# Side-chain replacements in a minibinder for a Pseudomonas DUF2591 protein

The target is a DUF2591 domain-containing protein from an unclassified Pseudomonas.

Target sequence: MKTVRTAELIGAALDWAVGIAVGEHITRIVGDHPHVLINGQIAGRYLPSTDWSQGGPLIEKCMVRTQYAADTEKRADAGCLAQVWRPYAMAHGDTLLIAACRAIVAANLGDEVQIPAELLP

Starting binder sequence: MTREEELVEAIKKYLKENGISKEDWLNVGFDLHQYLVDEFGVYDAIYSARVIKKAVKELKEEQ

Computed backbone of the complex, before any changes:
């Protein structure tokens, strides 16, 4: 396990952290990525931060508010912001899914998270 | 005074000076983040949210 800032989570580490934060998916790390278990069997990669079919339902369930930055020339932050209320958290990311996933993780796990070293470069 | 304390006081001042009602303090979170970006160079939204939460908590305690 290594401590990672939630604001820097990306890829497999972010996807794993979302699984921990939401707690509704049983996942298992296979190789370098979390995978979904269905009826005790590996069903596929858990990809909430890049696959809309997986991330979209989380946005709806967690009532994520998003802002897609239309004018990025004035901003030093990433192009997307996300906000949740229970508990309150906000995050930024290069895509709506990344921002939303980071906000969900920040709300549930805080500003720093413990990540299995095998999910880190 | 720490940097975080400075930012907390700035958010409290912003909310008071702009007449933002209690029910909207967290609803203007993106505007508060933008204020921290523009005036203080704080682009980390996770950190902004921590500052905003603390400022809102302190304002409620001052009521």
């Amino acid at each position: 396990m290594k401590t990672v800032r939630t604001a820097e989570l990306i890829g497999a580490a972010l996807d794993w952290a979302v699984g921990i934060a939401v707690g509704e998916h049983i996942t298992r790390i296979v190789g370098d990525h979390p995978h979904v278990l269905i009826n005790g069997q590996i069903a596929g990669r858990y990809l909430p931060s890049t696959d809309w079919s997986q991330g979209g339902p989380l946005i709806e369930k967690c009532m994520v508010r998003t802002q897609y930055a239309a004018d990025t020339e004035k901003r030093a932050d990433a192009g997307c912001l996300a906000q949740v209320w229970r508990p309150y958290a906000m995050a930024h990311g290069d895509t709506l899914l990344i921002a939303a996933c980071r906000a969900i993780v920040a709300a549930n796990l805080g500003d720093e998270v413990q990540i299995p070293a095998e999910l880190l470069p | 005074m720490t940097r975080e304390e400075e930012l907390v006081e700035a958010i409290k001042k912003y909310l008071k000076e702009n007449g933002i009602s209690k029910e909207d303090w967290l609803n203007v979170g993106f505007d508060l983040h933008q204020y921290l970006v523009d005036e203080f160079g704080v682009y980390d939204a996770i950190y902004s949210a921590r500052v905003i939460k603390k400022a809102v908590k302190e304002l409620k305690e001052e009521q």

Nothing here is measured in a laboratory; all structures and binding effects are computational predictions.

## F30->H and Y43->S

With the starting binder as the template, what do F30->H in helix 2 and Y43->S in the following loop do?

Result: Predicted binding is greatly reduced, and the template stays. Binder F30 nestles among target R65, T66, Q67, L81, A82, Q83 and M90, while binder Y43 touches target D77. The mutant cannot be placed reliably. Histidine may be too polar for this partly hydrophobic site, though losing the tyrosine could also matter.

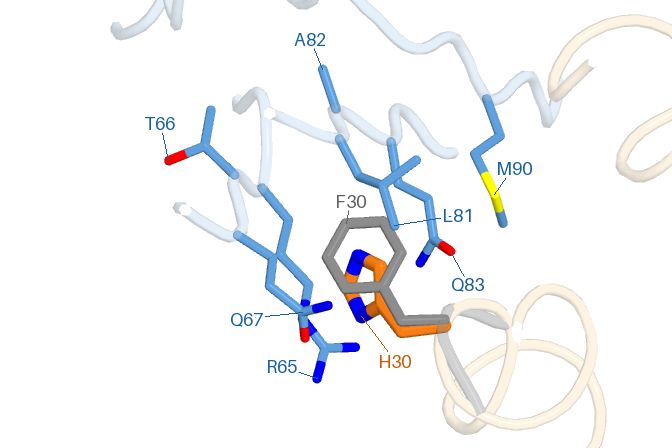
F30->H overlaid on the template's pose near target R65, T66, Q67, L81, A82, Q83 and M90, with the old side chain gray, the new one orange and target residues blue. Only one of the repeated predictions is pictured each time, with dashes for its possible hydrogen bonds; only those that persist from model to model count as bonds in the text.

## D44->K and I46->V

What follows from D44->K in the loop and I46->V in helix 3?

Result: The mutant is expected to be a much weaker binder, with no dependable bound structure. Template D44 forms a salt bridge with target R5, which lysine would probably repel. Template I46 lies against target T6, A7, A91, A106 and D111, a site the shorter valine may underfill.

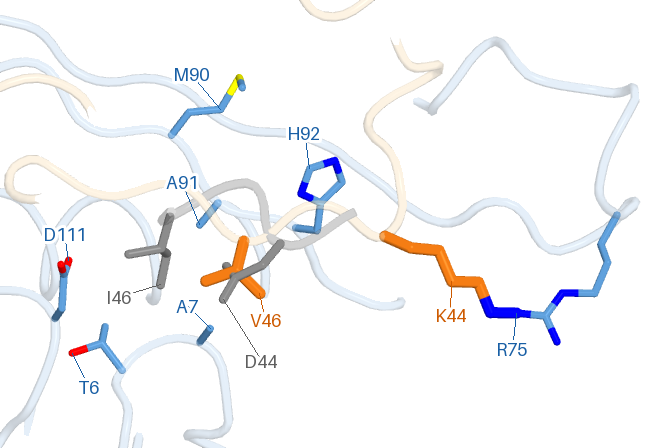
I46->V and D44->K with target T6, A7, R75, M90, A91, H92 and D111.

## G29->S and R50->K

How does the binder respond to G29->S in helix 2 and R50->K in helix 3?

Result: Predicted binding is improved, and this mutant becomes the template. Binder G29 only grazes target Q83, Y88 and M90, whereas serine rests against Y88 and hydrogen bonds to it. Binder R50 has a salt bridge to target D111, but lysine finds no lasting partner. The new serine contact plausibly outweighs that loss, although neither replacement is tested alone.

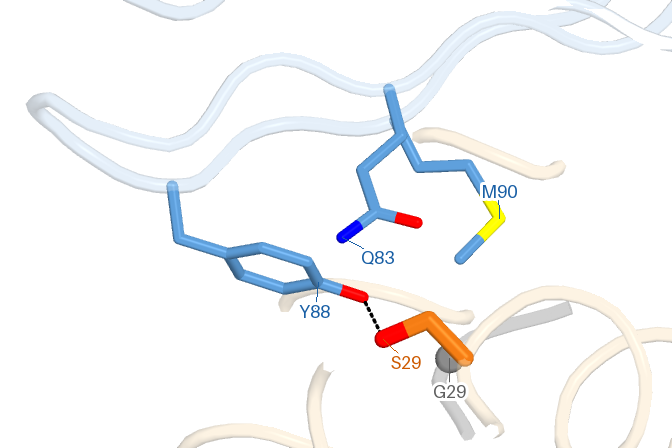
G29->S beside target Q83, Y88 and M90.

## F30->Y and D44->E

What happens when F30->Y adds a hydroxyl and D44->E lengthens an acidic side chain?

Result: The pair is predicted to be strongly deleterious and is dropped. The binding mode is uncertain, but the hydroxyl may fit poorly where binder F30 meets target R65, Q67 and L81. Glutamate keeps its charge yet could misalign the salt bridge to target R5.

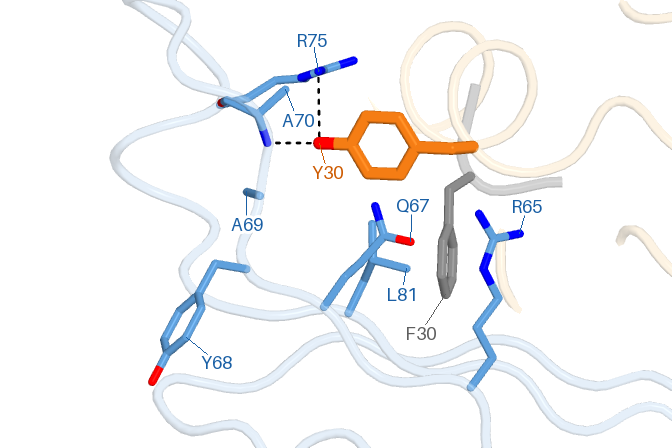
F30->Y with target R65, Q67, Y68, A69, A70, R75 and L81.

## Q34->R and E39->F

How do Q34->R and E39->F, both in helix 2, affect the design?

Result: The mutant underperforms badly in silico and has no trustworthy placement. Template Q34 only brushes target A70 and T72, and template E39 has no consistent partner, so lost contacts do not explain this. Added positive charge near target K74 and R75 is one possible cause.

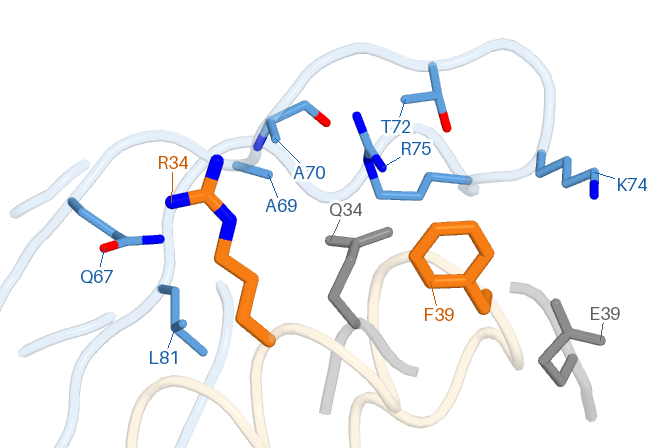
Q34->R and E39->F with target Q67, A69, A70, T72, K74, R75 and L81.

## L26->Q and K57->E

What is the effect of L26->Q in helix 2 with K57->E in helix 3?

Result: The mutant is expected to be a much stronger binder, and both replacements enter the template. Like leucine, binder Q26 leans on target W85 and Y88 and has a backbone hydrogen bond to target Q83. It loses the backbone bond to target R65, but its side chain now hydrogen bonds to the backbone of W85. That is a likely source of the gain, since binder position 57 makes no stable contact either way, though its charge reversal may contribute.

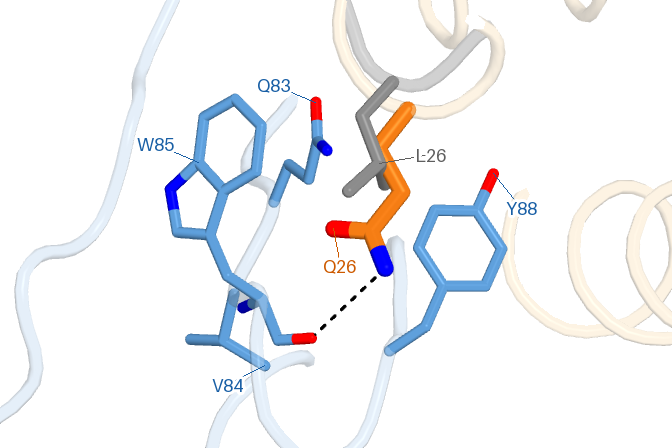
L26->Q beside target Q83, V84, W85 and Y88.

## K22->Y and Q26->L

What if Q26->L restores leucine while K22->Y changes the loop before helix 2?

Result: Predicted binding is sharply reduced, so the template keeps Q26. Leucine regains the backbone bond to target R65 but loses the bonds to target Q83 and W85. Binder S29 shifts its hydrogen bond from target Y88 to Q83, and binder S29 and A49 both lose touch with target M90. Binder position 22 stays out of steady contact and E57 is still present, which strengthens the case for glutamine.

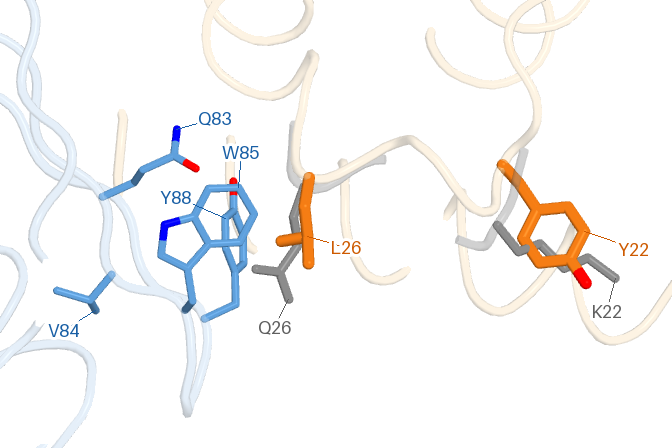
Q26->L and K22->Y with target Q83, V84, W85 and Y88.

## Q26->E and D44->V

How does the design fare when Q26->E adds a negative charge and D44->V removes one?

Result: The combination is predicted to be very harmful, and its position on the target is unresolved. Unlike glutamine, charged glutamate cannot donate a side-chain hydrogen bond, which the backbone of target W85 may require. Valine cannot keep the salt bridge to target R5.

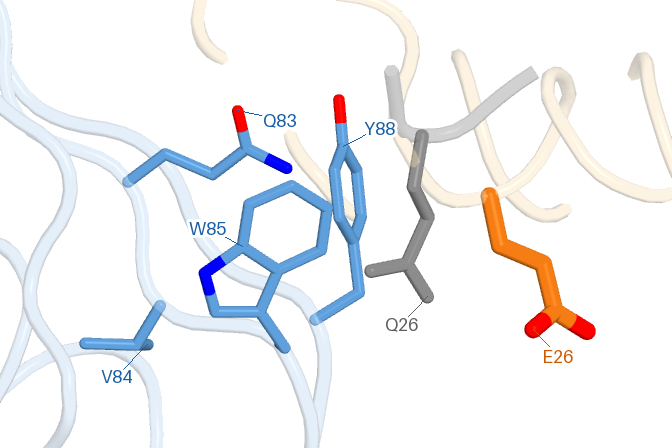
Q26->E overlaid on the template's pose near target Q83, V84, W85 and Y88.

## D38->E and A45->R

What comes of D38->E in helix 2 and A45->R in helix 3?

Result: The mutant underperforms the template by a wide margin in silico, without a reliable complex. Binder D38 forms a salt bridge with target K74, which a longer acid might disturb. Binder A45 sits against target M90, A91 and H92, where arginine probably lacks room.

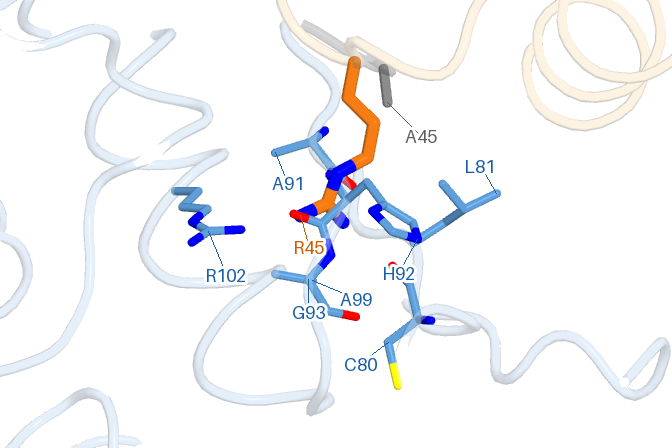
A45->R overlaid on the template's pose near target C80, L81, A91, H92, G93, A99 and R102.

## S29->D and A45->L

Where do S29->D and A45->L leave the binder?

Result: Predicted binding is greatly reduced, and no clear binding mode emerges. Aspartate puts a charge where the hydroxyl of binder S29 bonds to target Y88. Leucine, like arginine, may crowd target M90, A91 and H92, suggesting that size matters at binder position 45.

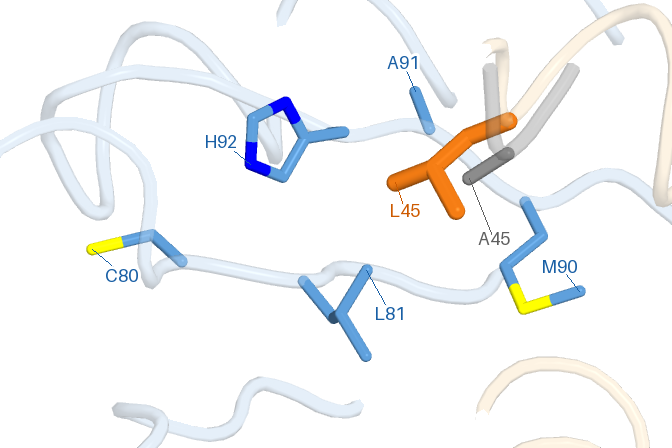
A45->L overlaid on the template's pose near target C80, L81, M90, A91 and H92.

## K22->L and Q34->I

What do two hydrophobic replacements, K22->L and Q34->I, bring?

Result: The pair is predicted to be beneficial and joins the template. Binder Q34 has no persistent contact, whereas isoleucine settles against target R75, perhaps along the nonpolar stretch of that side chain. Neither lysine nor leucine at binder position 22 engages the target steadily, but an indirect contribution remains possible.

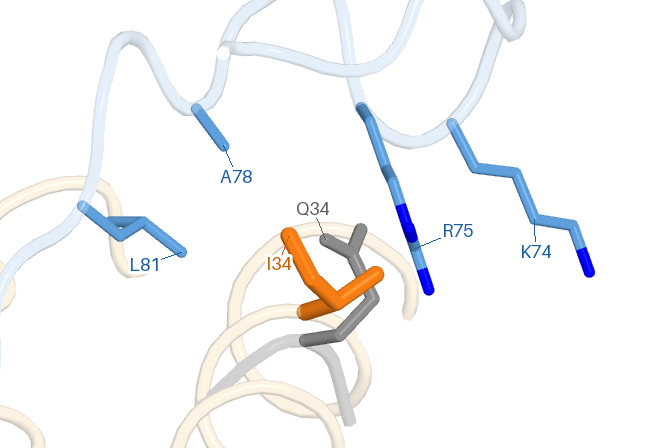
Q34->I beside target K74, R75, A78 and L81.

## F30->L and D38->Q

How does helix 2 take F30->L together with D38->Q?

Result: The mutant is expected to be a far weaker binder, and its docking is uncertain. Binder D38 only skims target K74 in this template, so suspicion falls on position 30. Leucine is hydrophobic but may lack the broad, flat surface that reaches from target R65 to L81 and M90.

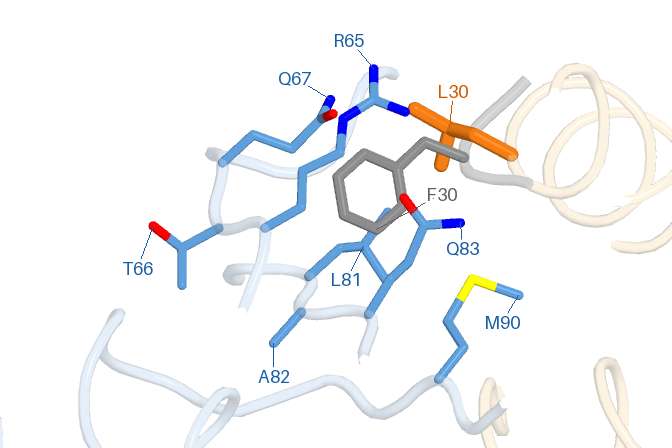
F30->L among target R65, T66, Q67, L81, A82, Q83 and M90.

## D38->A and I52->V

What happens when D38->A in helix 2 and I52->V in helix 3 shorten two side chains?

Result: Together they are predicted to be highly deleterious, leaving no credible bound arrangement. Template D38 has only marginal contact with target K74, as does template I52 with target Y88 and M90. These contacts do not account for so large an effect.

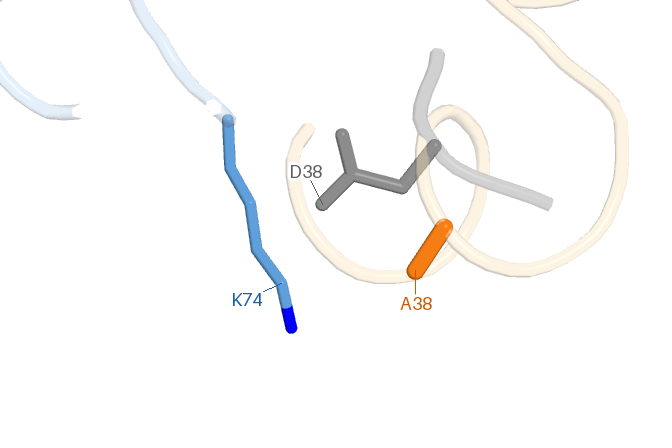
D38->A overlaid on the template's pose near target K74.

## V37->L and A49->L

What does the binder make of V37->L in helix 2 and A49->L in helix 3?

Result: Predicted binding is much reduced, and the mutant cannot be positioned with confidence. Binder V37 only grazes target K74, but binder A49 lies directly against target Y88 and M90. A leucine there could wedge the surfaces apart.

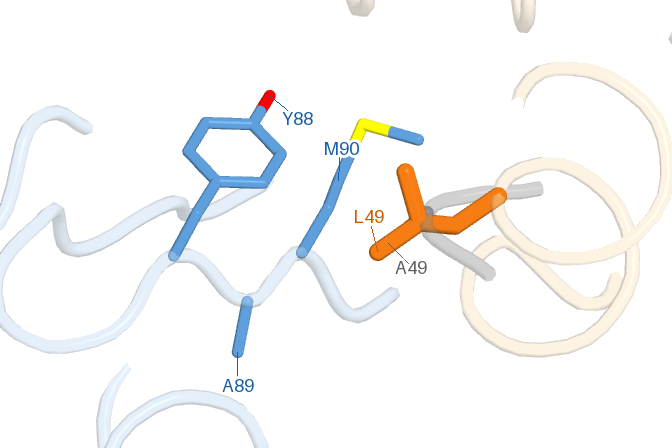
A49->L beside target Y88, A89 and M90.

## F30->D and D44->S

How does a mutant carrying F30->D and D44->S compare with the template?

Result: It underperforms severely in silico, with no well-defined complex. Aspartate puts a small, charged group where the binder's ring covers target L81 and M90, and serine cannot form the salt bridge to target R5. Either could be responsible.

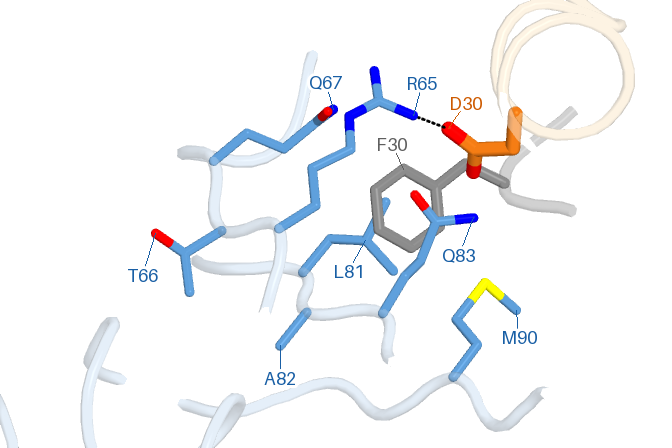
F30->D among target R65, T66, Q67, L81, A82, Q83 and M90.

## I46->A and A49->K

What follows when I46->A and A49->K redistribute bulk along helix 3?

Result: The replacements are predicted to be very harmful, and the bound geometry is in doubt. Alanine probably leaves a gap where binder I46 meets target T6, A7, A91, A106 and D111. Lysine brings length and charge to the spot against target Y88 and M90, where it may not fit.

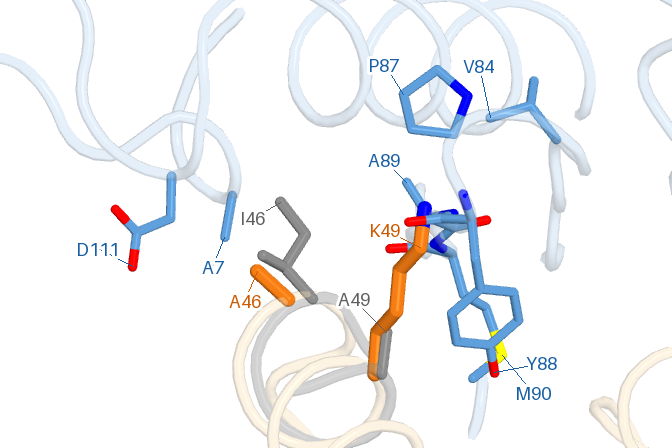
I46->A and A49->K overlaid on the template's pose near target A7, V84, P87, Y88, A89, M90 and D111.

## F30->E and D38->E

What is the effect of two glutamates in helix 2, F30->E and D38->E?

Result: The mutant is expected to be a much weaker binder and lacks a convincing placement. Binder position 38 keeps its charge and has little contact with target K74 to lose. The likelier cost is trading the ring of binder F30 for a carboxylate beside target L81 and M90, since burying a charge strips away its water.

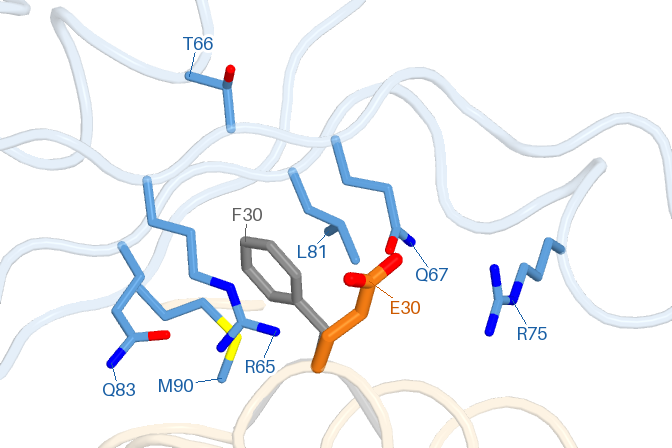
F30->E overlaid on the template's pose near target R65, T66, Q67, R75, L81, Q83 and M90.

## Q26->L and N27->E

How do the neighboring replacements Q26->L and N27->E fare?

Result: Predicted binding is greatly reduced, and the template stands. The mutant has no dependable orientation, but leucine cannot make glutamine's side-chain bond to target W85. Binder N27 bonds to target R65 through its backbone, which glutamate could also do, so its share in the loss is unclear.

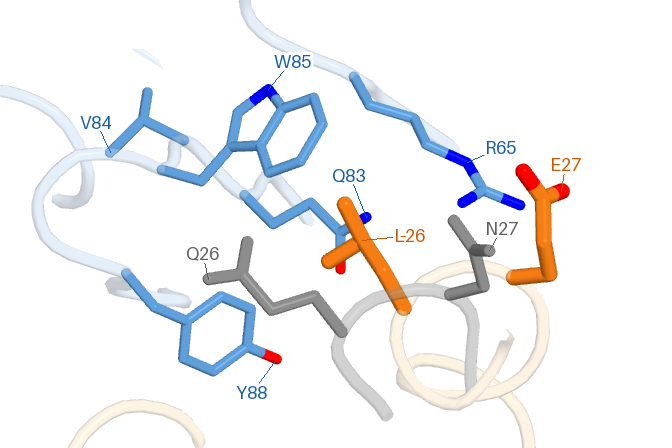
Q26->L and N27->E with target R65, Q83, V84, W85 and Y88.

## K22->L, L26->Q, G29->S, Q34->I, R50->K and K57->E

Which design is best overall?

The template carrying these six replacements is the best, and it far outperforms the starting binder in silico, with a confidently predicted interface.

Final sequence: MTREEELVEAIKKYLKENGISLEDWQNVSFDLHIYLVDEFGVYDAIYSAKVIKKAVEELKEEQ

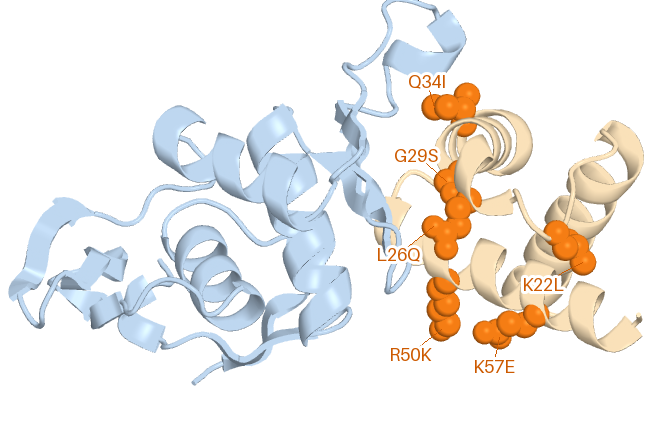
The whole final complex, with the target pale blue, the binder pale orange and side chains that differ from the start as orange spheres.

What does this target want from a binder?

The predictions favor helices 2 and 3 gathered around target Y88 and M90. In binder helix 2, they favor phenylalanine at 30, lying across target R65 to Q67, L81 to Q83 and M90. Neutral hydrogen bonders suit the nearby positions: glutamine at 26 for the backbone of target W85, and serine at 29 for target Y88. Binder W25, N27, H33 and I34 add contacts with target Y88, R65, L81 and R75, respectively.

In the binder's loop and helix 3, the predictions favor aspartate at 44 opposite target R5, small alanines at 45 and 49, and isoleucine at 46, which fills the site by target T6, A7 and A106 while its backbone bonds to that of target M90. The salt bridge to target D111 appears dispensable.

They disfavor replacing binder F30 or D44, even with close relatives, enlarging A45 or A49, shrinking I46, and putting leucine or glutamate at 26. Because every mutant carries two replacements, each of these single-position preferences remains an inference.